This site asks a binder to cover exposed leucine, isoleucine and phenylalanine side chains while accommodating the glutamates, lysines and arginines scattered among them. Burying nonpolar surface is favorable, but burying a charge without a partner is costly. The target is a HigA family addiction module antidote protein from an Alphaproteobacteria bacterium, and the design is a 93-residue minibinder.

Target sequence: MAINRKDLDAGVVDFAGLVSGEKIAPIHPGEILGEMIRSRNITPYRVAKDTKMPLTRLTAILGGSRAITADTSIRLGKYFGQGPAFWLNLQAAYGIRKALADEDAFQGIEPLVESG

Starting binder: DEIKKELKKLTDDAFKKSKNGFFEGSSAKKLFEDNKKELVEIAMKVNPEIFENPDDAYFYLKVAFKHIQEKGKKYSDEEIIELIVSLFIIGSQ

The predicted pose of the binder on its target:
């Protein structure tokens, strides 16, 4: 699906209708971490050693097979100069977006109705 | 709702920058580089508890750009902008 140039110039493009059903897969925070490690020209081995976590934990996180926990988030945040919750919040957002890809799993759950 | 208005304004501004031919064959890489300052600003406004400094938002967006490029599907410039903008709405409902 492509945007019509005439409609865009007139300002009538509906962005909600532009996604042709193709969605970007949720980005595991390990991919963000991998880019950060590469950009600082250090190795996963050095990161694991300096943050005092097992290398196998770190490589599983980088590979996308293991979730970032609060403990890991604090270690990485301290090491890279971020807030303690940055990586945990990315993990939470990833988990929610991944779960919502199964649109049927949550169908029919209604908000609690309060009796006034 | 003010966040949605600000996001729409910033994406509209990015589209205005592209109206002079940006829609025809521009790569996601060029689109990201031409708009990265605005995209980082949007990310920090929509998810302030996640992106407390611009470097974190930048690395997140860089990975998103790689995802779009690596899918192997041709996207129009508009689809690329929409996909990038949709990544900013993580957790905001």

Every structure and every shift in binding described here is computed, with no measurement to confirm it. Each variant is built on and compared with the reference, the best design up to that point. Mutations always belong to the binder.

The first variant combines I50V and F51I in a binder loop. Both original residues rest on target F86 and L90, and I50 also reaches N89. Carrying these mutations, the binder is predicted to bind worse than the reference. No reliable complex emerges. Both side chains shrink and may cover the hydrophobic patch less well, though their effects cannot be separated.

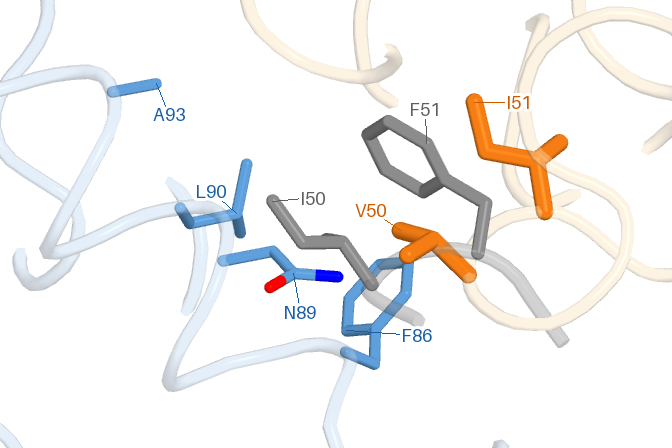
I50V and F51I beside target F86, N89, L90 and A93, with old side chains gray, new ones orange and target residues blue. These views use one predicted model apiece and draw its polar contacts as dashes; the text goes by what most predictions agree on, which may be fewer bonds.

Binder K19, in a loop, has no persistent partner on the target. K19Q: no predicted change in binding. The binder settles a little differently, but glutamine finds no partner either, so this charge seems to matter little.

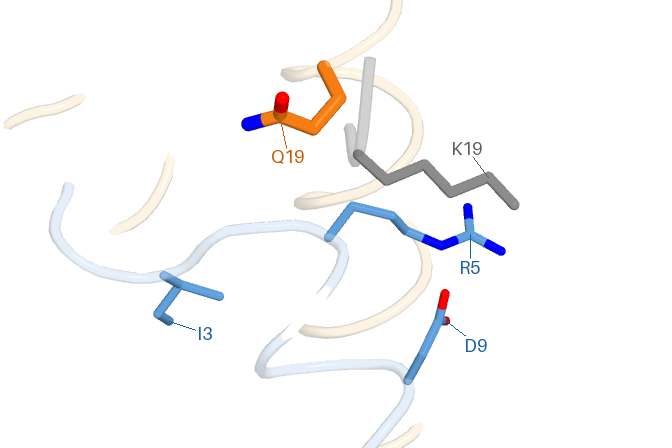
K19Q with target I3, R5 and D9.

I68A shortens a helix 3 side chain that leans on target I24. It is expected to leave binding as is. That contact disappears while binder T11 picks up target F15, suggesting that the I24 contact is dispensable or compensated.

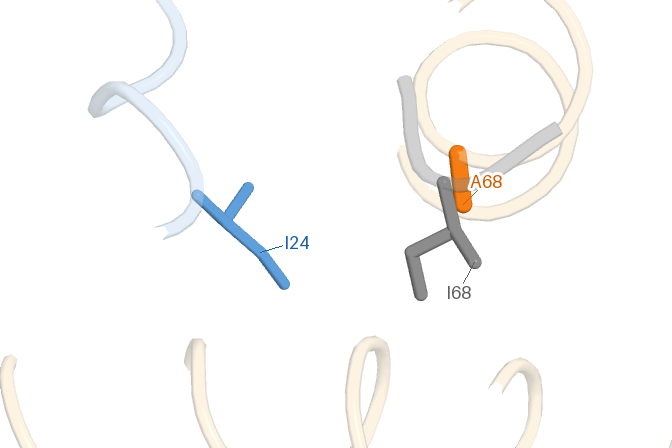
I68A with target I24.

E82V replaces a helix 4 glutamate that only grazes target F15 and L18. Carrying it, the binder is probably no different in strength from the reference. Valine meets target I3 and F15, and the binder repositions to make further contacts, including a hydrogen bond from its H67 to the target A25 backbone. These additions do not explain the unchanged result.

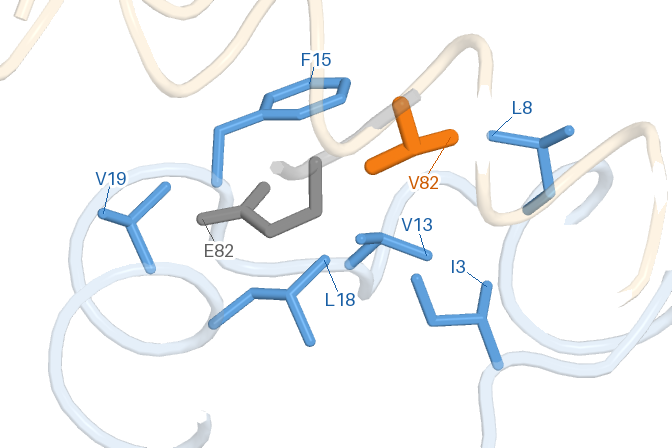
E82V with target I3, L8, V13, F15 and L18.

I50K puts a charge where isoleucine lies against target F86, N89 and L90. With it, the binder is predicted to bind worse than the reference. The complex cannot be placed with confidence. Lysine is probably a poor substitute for a branched hydrocarbon on this largely nonpolar patch.

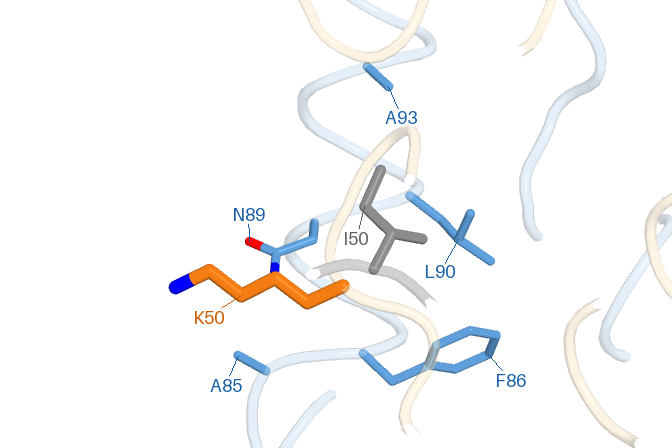
I50K, laid onto the earlier design's pose, with target F86, N89 and L90.

Binder F51 contacts target F86 and L90, while A64 in helix 3 just brushes target I27. F51Y with A64R: a worse binder by prediction. There is no dependable pose to inspect. Either the added hydroxyl or the bulky, charged arginine could be unwelcome in these hydrophobic surroundings.

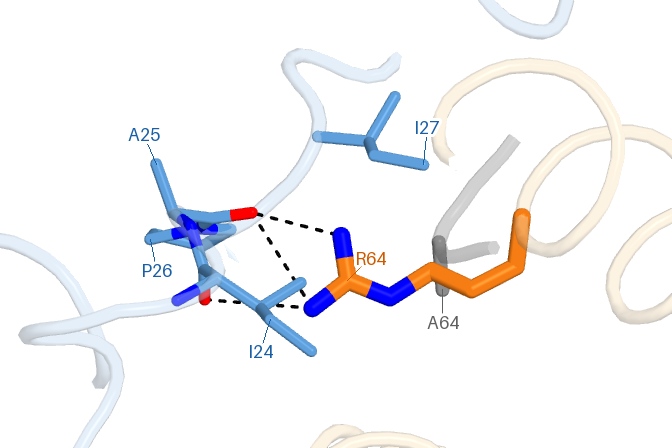
A64R with target I24, A25, P26 and I27.

F15W enlarges a helix 1 ring that touches target I3 and F15, and E79H alters a helix 4 residue with no lasting target contact. Together they are expected to leave binding unchanged. The pose moves, tryptophan lands on target L8, and histidine stays unengaged. One nonpolar contact seems to stand in for another.

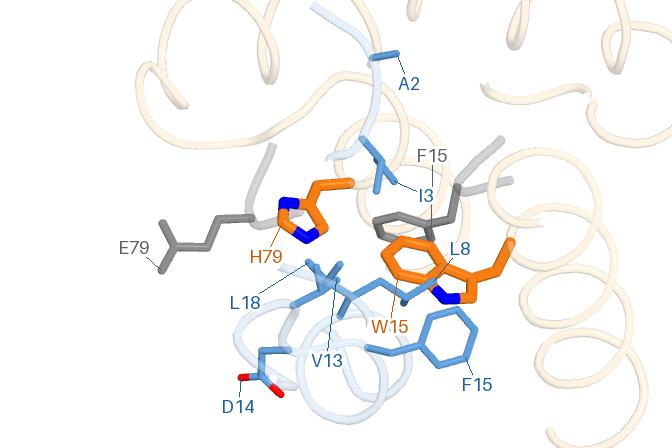
F15W and E79H with target I3, L8, F15 and L18.

The next variant carries D56W, K73N, E79R and E82L. Binder D56 hydrogen-bonds to target Q82 and sits against F86, E82 skims target F15 and L18, and K73 and E79 have no stable partners. So changed, the binder is probably weaker than the reference. Its placement becomes uncertain. Swapping a small hydrogen-bond acceptor for tryptophan is a plausible cause, but no mutation is isolated.

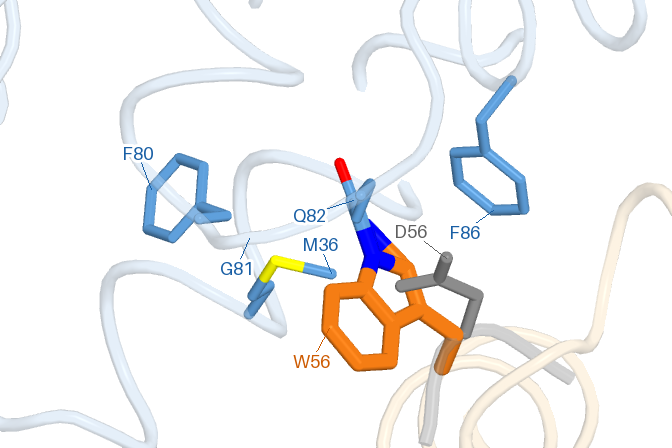
D56W with target M36, Q82 and F86.

F59L removes a helix 3 ring that lies across target E35, M36 and S39. Carrying it, the binder is predicted to bind better than the reference, and it becomes the new reference. The pose shifts, with leucine keeping target E35 and M36 and trading S39 for I32. Reaching this more hydrophobic neighbor may help in this background.

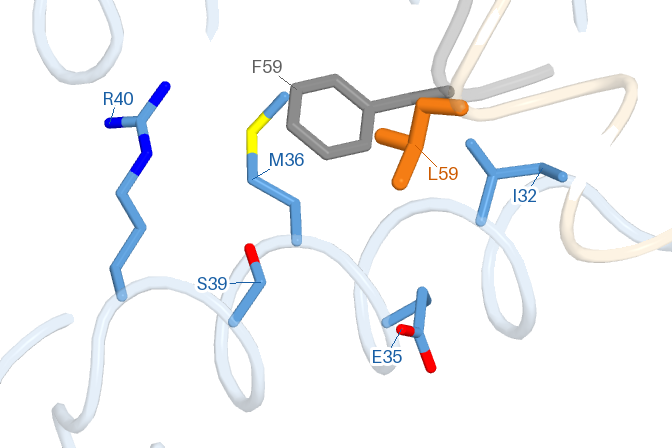
F59L with target I32, E35, M36 and S39.

Binder K4, in helix 1, makes no consistent target contact. K4L: a better binder in the model, and the mutation is kept. Leucine settles on target G11, where the absence of a side chain lets hydrocarbon approach the backbone. As the pose adjusts, binder I89 gains a backbone hydrogen bond to target R97 and binder I50 leaves target N89, so the benefit may not be purely local.

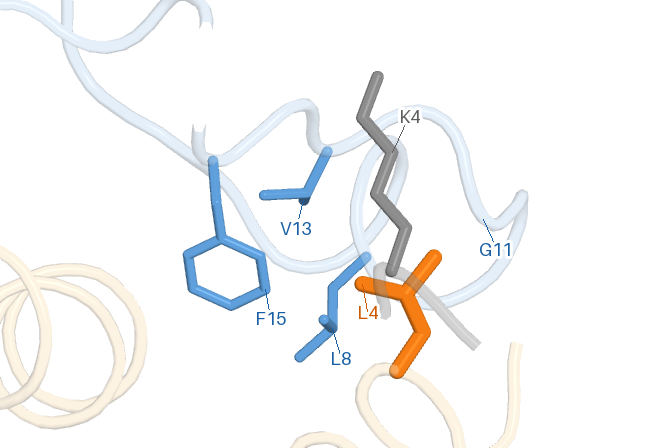
K4L, with the old binder laid onto the new pose, near target L8, G11, V13 and F15.

T11V, L59F, H67K and I89D come together. Beforehand, T11 touches target L8, L59 touches target I32, E35 and M36, H67 hydrogen-bonds to target E31, and I89 meets target L18 and bonds through backbone to R97. The set is expected to improve binding and is carried forward. V11 stays on target L8, now joined by binder L7, and F59 regains its original contacts. K67 lies on target I27 and forms a salt bridge with E31, while D89 makes only glancing contacts. The charge pair is an attractive explanation, but no single mutation can be credited, and leucine at 59 is evidently not required.

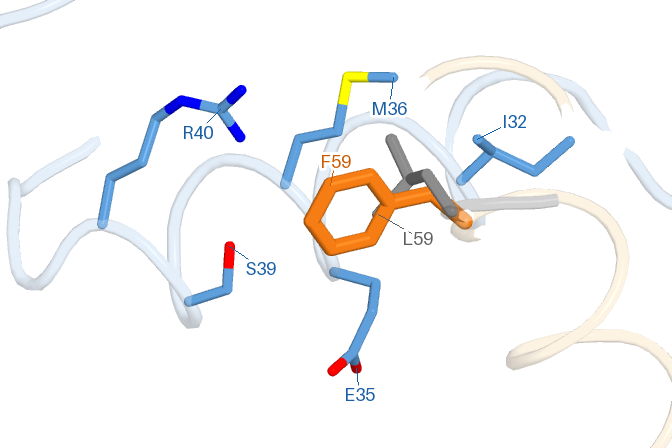
L59F with target I32, E35, M36 and S39.

E82S and S92N follow. Binder E82 now contacts target A2, I3 and E22, hydrogen-bonding to the backbone of the last two, and S92 just reaches target I96. Carrying both mutations, the binder is probably stronger than the reference, which it replaces. Serine nestles against target G21 and E22 and keeps the E22 backbone bond, while asparagine skims target A16 and R97. Binder I50 regains target F86, and binder L87 leaves target I24. Removing a negative charge beside target E22 may help, although neither mutation is tested alone.

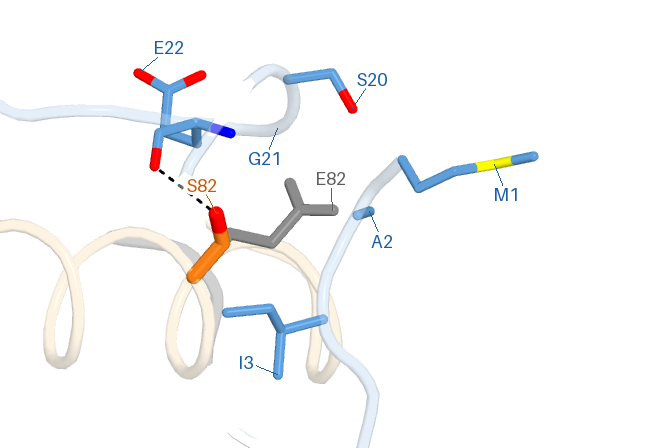
E82S with target I3, S20, G21 and E22.

F51L changes the loop ring that rests on target F86. With it, the binder is predicted to bind far worse than the reference. Leucine hardly reaches that residue, binder I50 loses it too, and binder Y60 loses target L90. New contacts elsewhere do not compensate. The phenyl ring appears to seat this whole region in a way that hydrophobicity alone cannot.

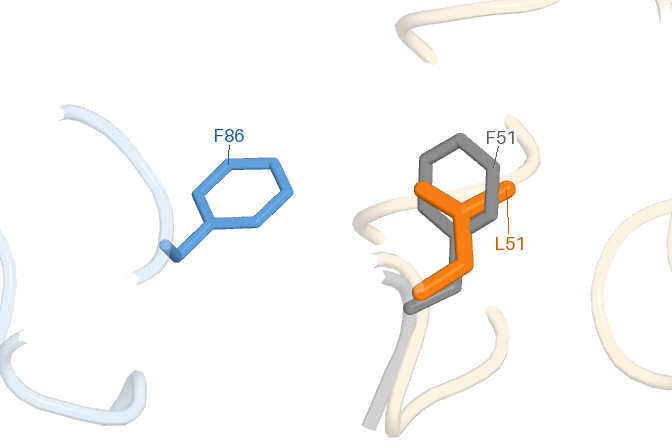
F51L with target F86.

Binder V63 sits in helix 3 against target E31, I32 and E35. V63I: a worse binder, as computed. Isoleucine adds target I27, but binder K67 no longer lies against target E31 and binder L4 leaves target L8. The extra carbon may crowd a spot that valine already fills.

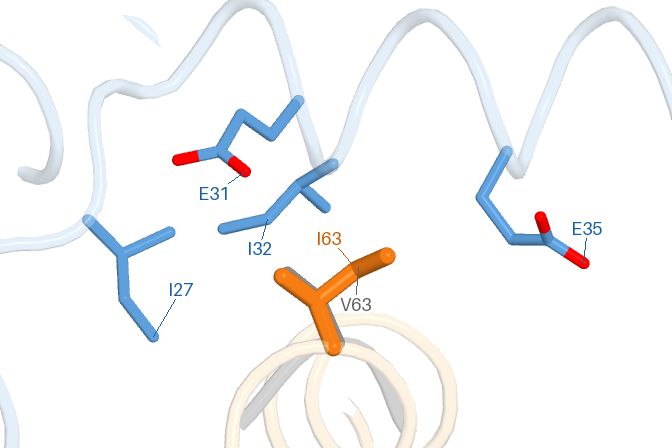
V63I with target I27, E31, I32 and E35.

I50T alters the other loop residue on target F86. It is expected to weaken binding. Threonine only brushes target F86 and L90, and binder D56 loses its close packing with target Q82. As with the earlier valine and lysine, the likely problem is the loss of isoleucine's nonpolar fit.

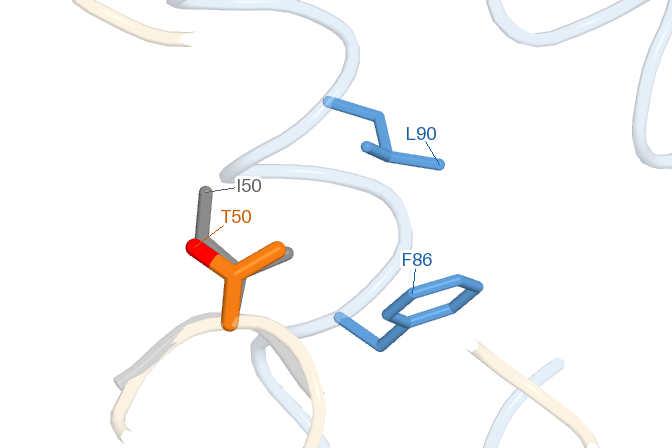
I50T with target F86 and L90.

F51L, K71R, L83T and D89N are combined. In the reference, F51 touches target F86, K71 pairs with target E22, and D89 touches target F15. Binder L83 lies along target E22, K23 and I24, with a backbone-to-backbone hydrogen bond to E22. Carrying all four, the binder is probably far weaker than the reference. The salt bridge and backbone bond vanish, T83 keeps only target I24, and the other new residues make marginal contacts. F51L alone causes a large predicted drop, so the share of the rest is unknown.

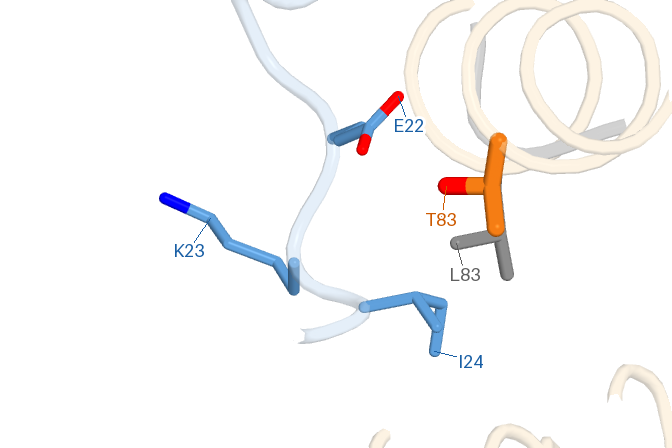
L83T with target E22, K23 and I24.

Y60M replaces a helix 3 ring that spans target I27, I32 and L90. With it, the binder is predicted to bind far worse than the reference. Methionine retains only target I32, and distant contacts with target I3, R5 and F15 are lost. A flexible chain probably cannot bridge these hydrophobic residues as the broad, rigid ring does.

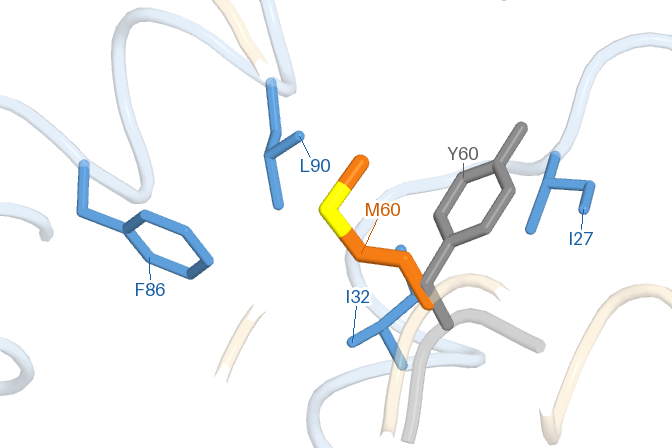
Y60M with target I27, I32, F86 and L90.

The best design is the reference established by E82S and S92N, which also carries K4L, T11V, H67K and I89D, with phenylalanine restored at 59. It has a confidently modelled interface and is predicted to bind far better than the start.

Final binder: DEILKELKKLVDDAFKKSKNGFFEGSSAKKLFEDNKKELVEIAMKVNPEIFENPDDAYFYLKVAFKKIQEKGKKYSDEEIISLIVSLFDIGNQ

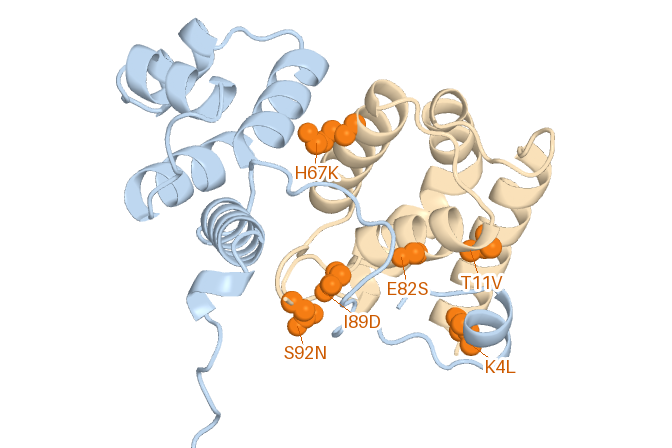
The final complex, with the target pale blue, the binder pale orange and side chains that differ from the start as orange spheres.

The predictions favor a binder anchored on the hydrophobic surface formed by target I27, I32, F86 and L90. Binder F51 and Y60 matter most clearly and should keep their aromatic rings, supported by isoleucine at 50 and a compact valine at 63. Binder position 59 accepts leucine or phenylalanine against target M36, and leucine at 4 usefully extends the interface to target L8 and G11.

Around this core, the favored design matches polar groups: binder K62, K67 and K71 pair with target E35, E31 and E22, binder D56 bonds to target Q82, and binder S82 and L83 bond to the target E22 backbone. None of these polar interactions is tested in isolation. The predictions argue against polar or charged residues at binder position 50, aliphatic replacements at 51 or 60, and extra bulk at 63, even when it adds a contact.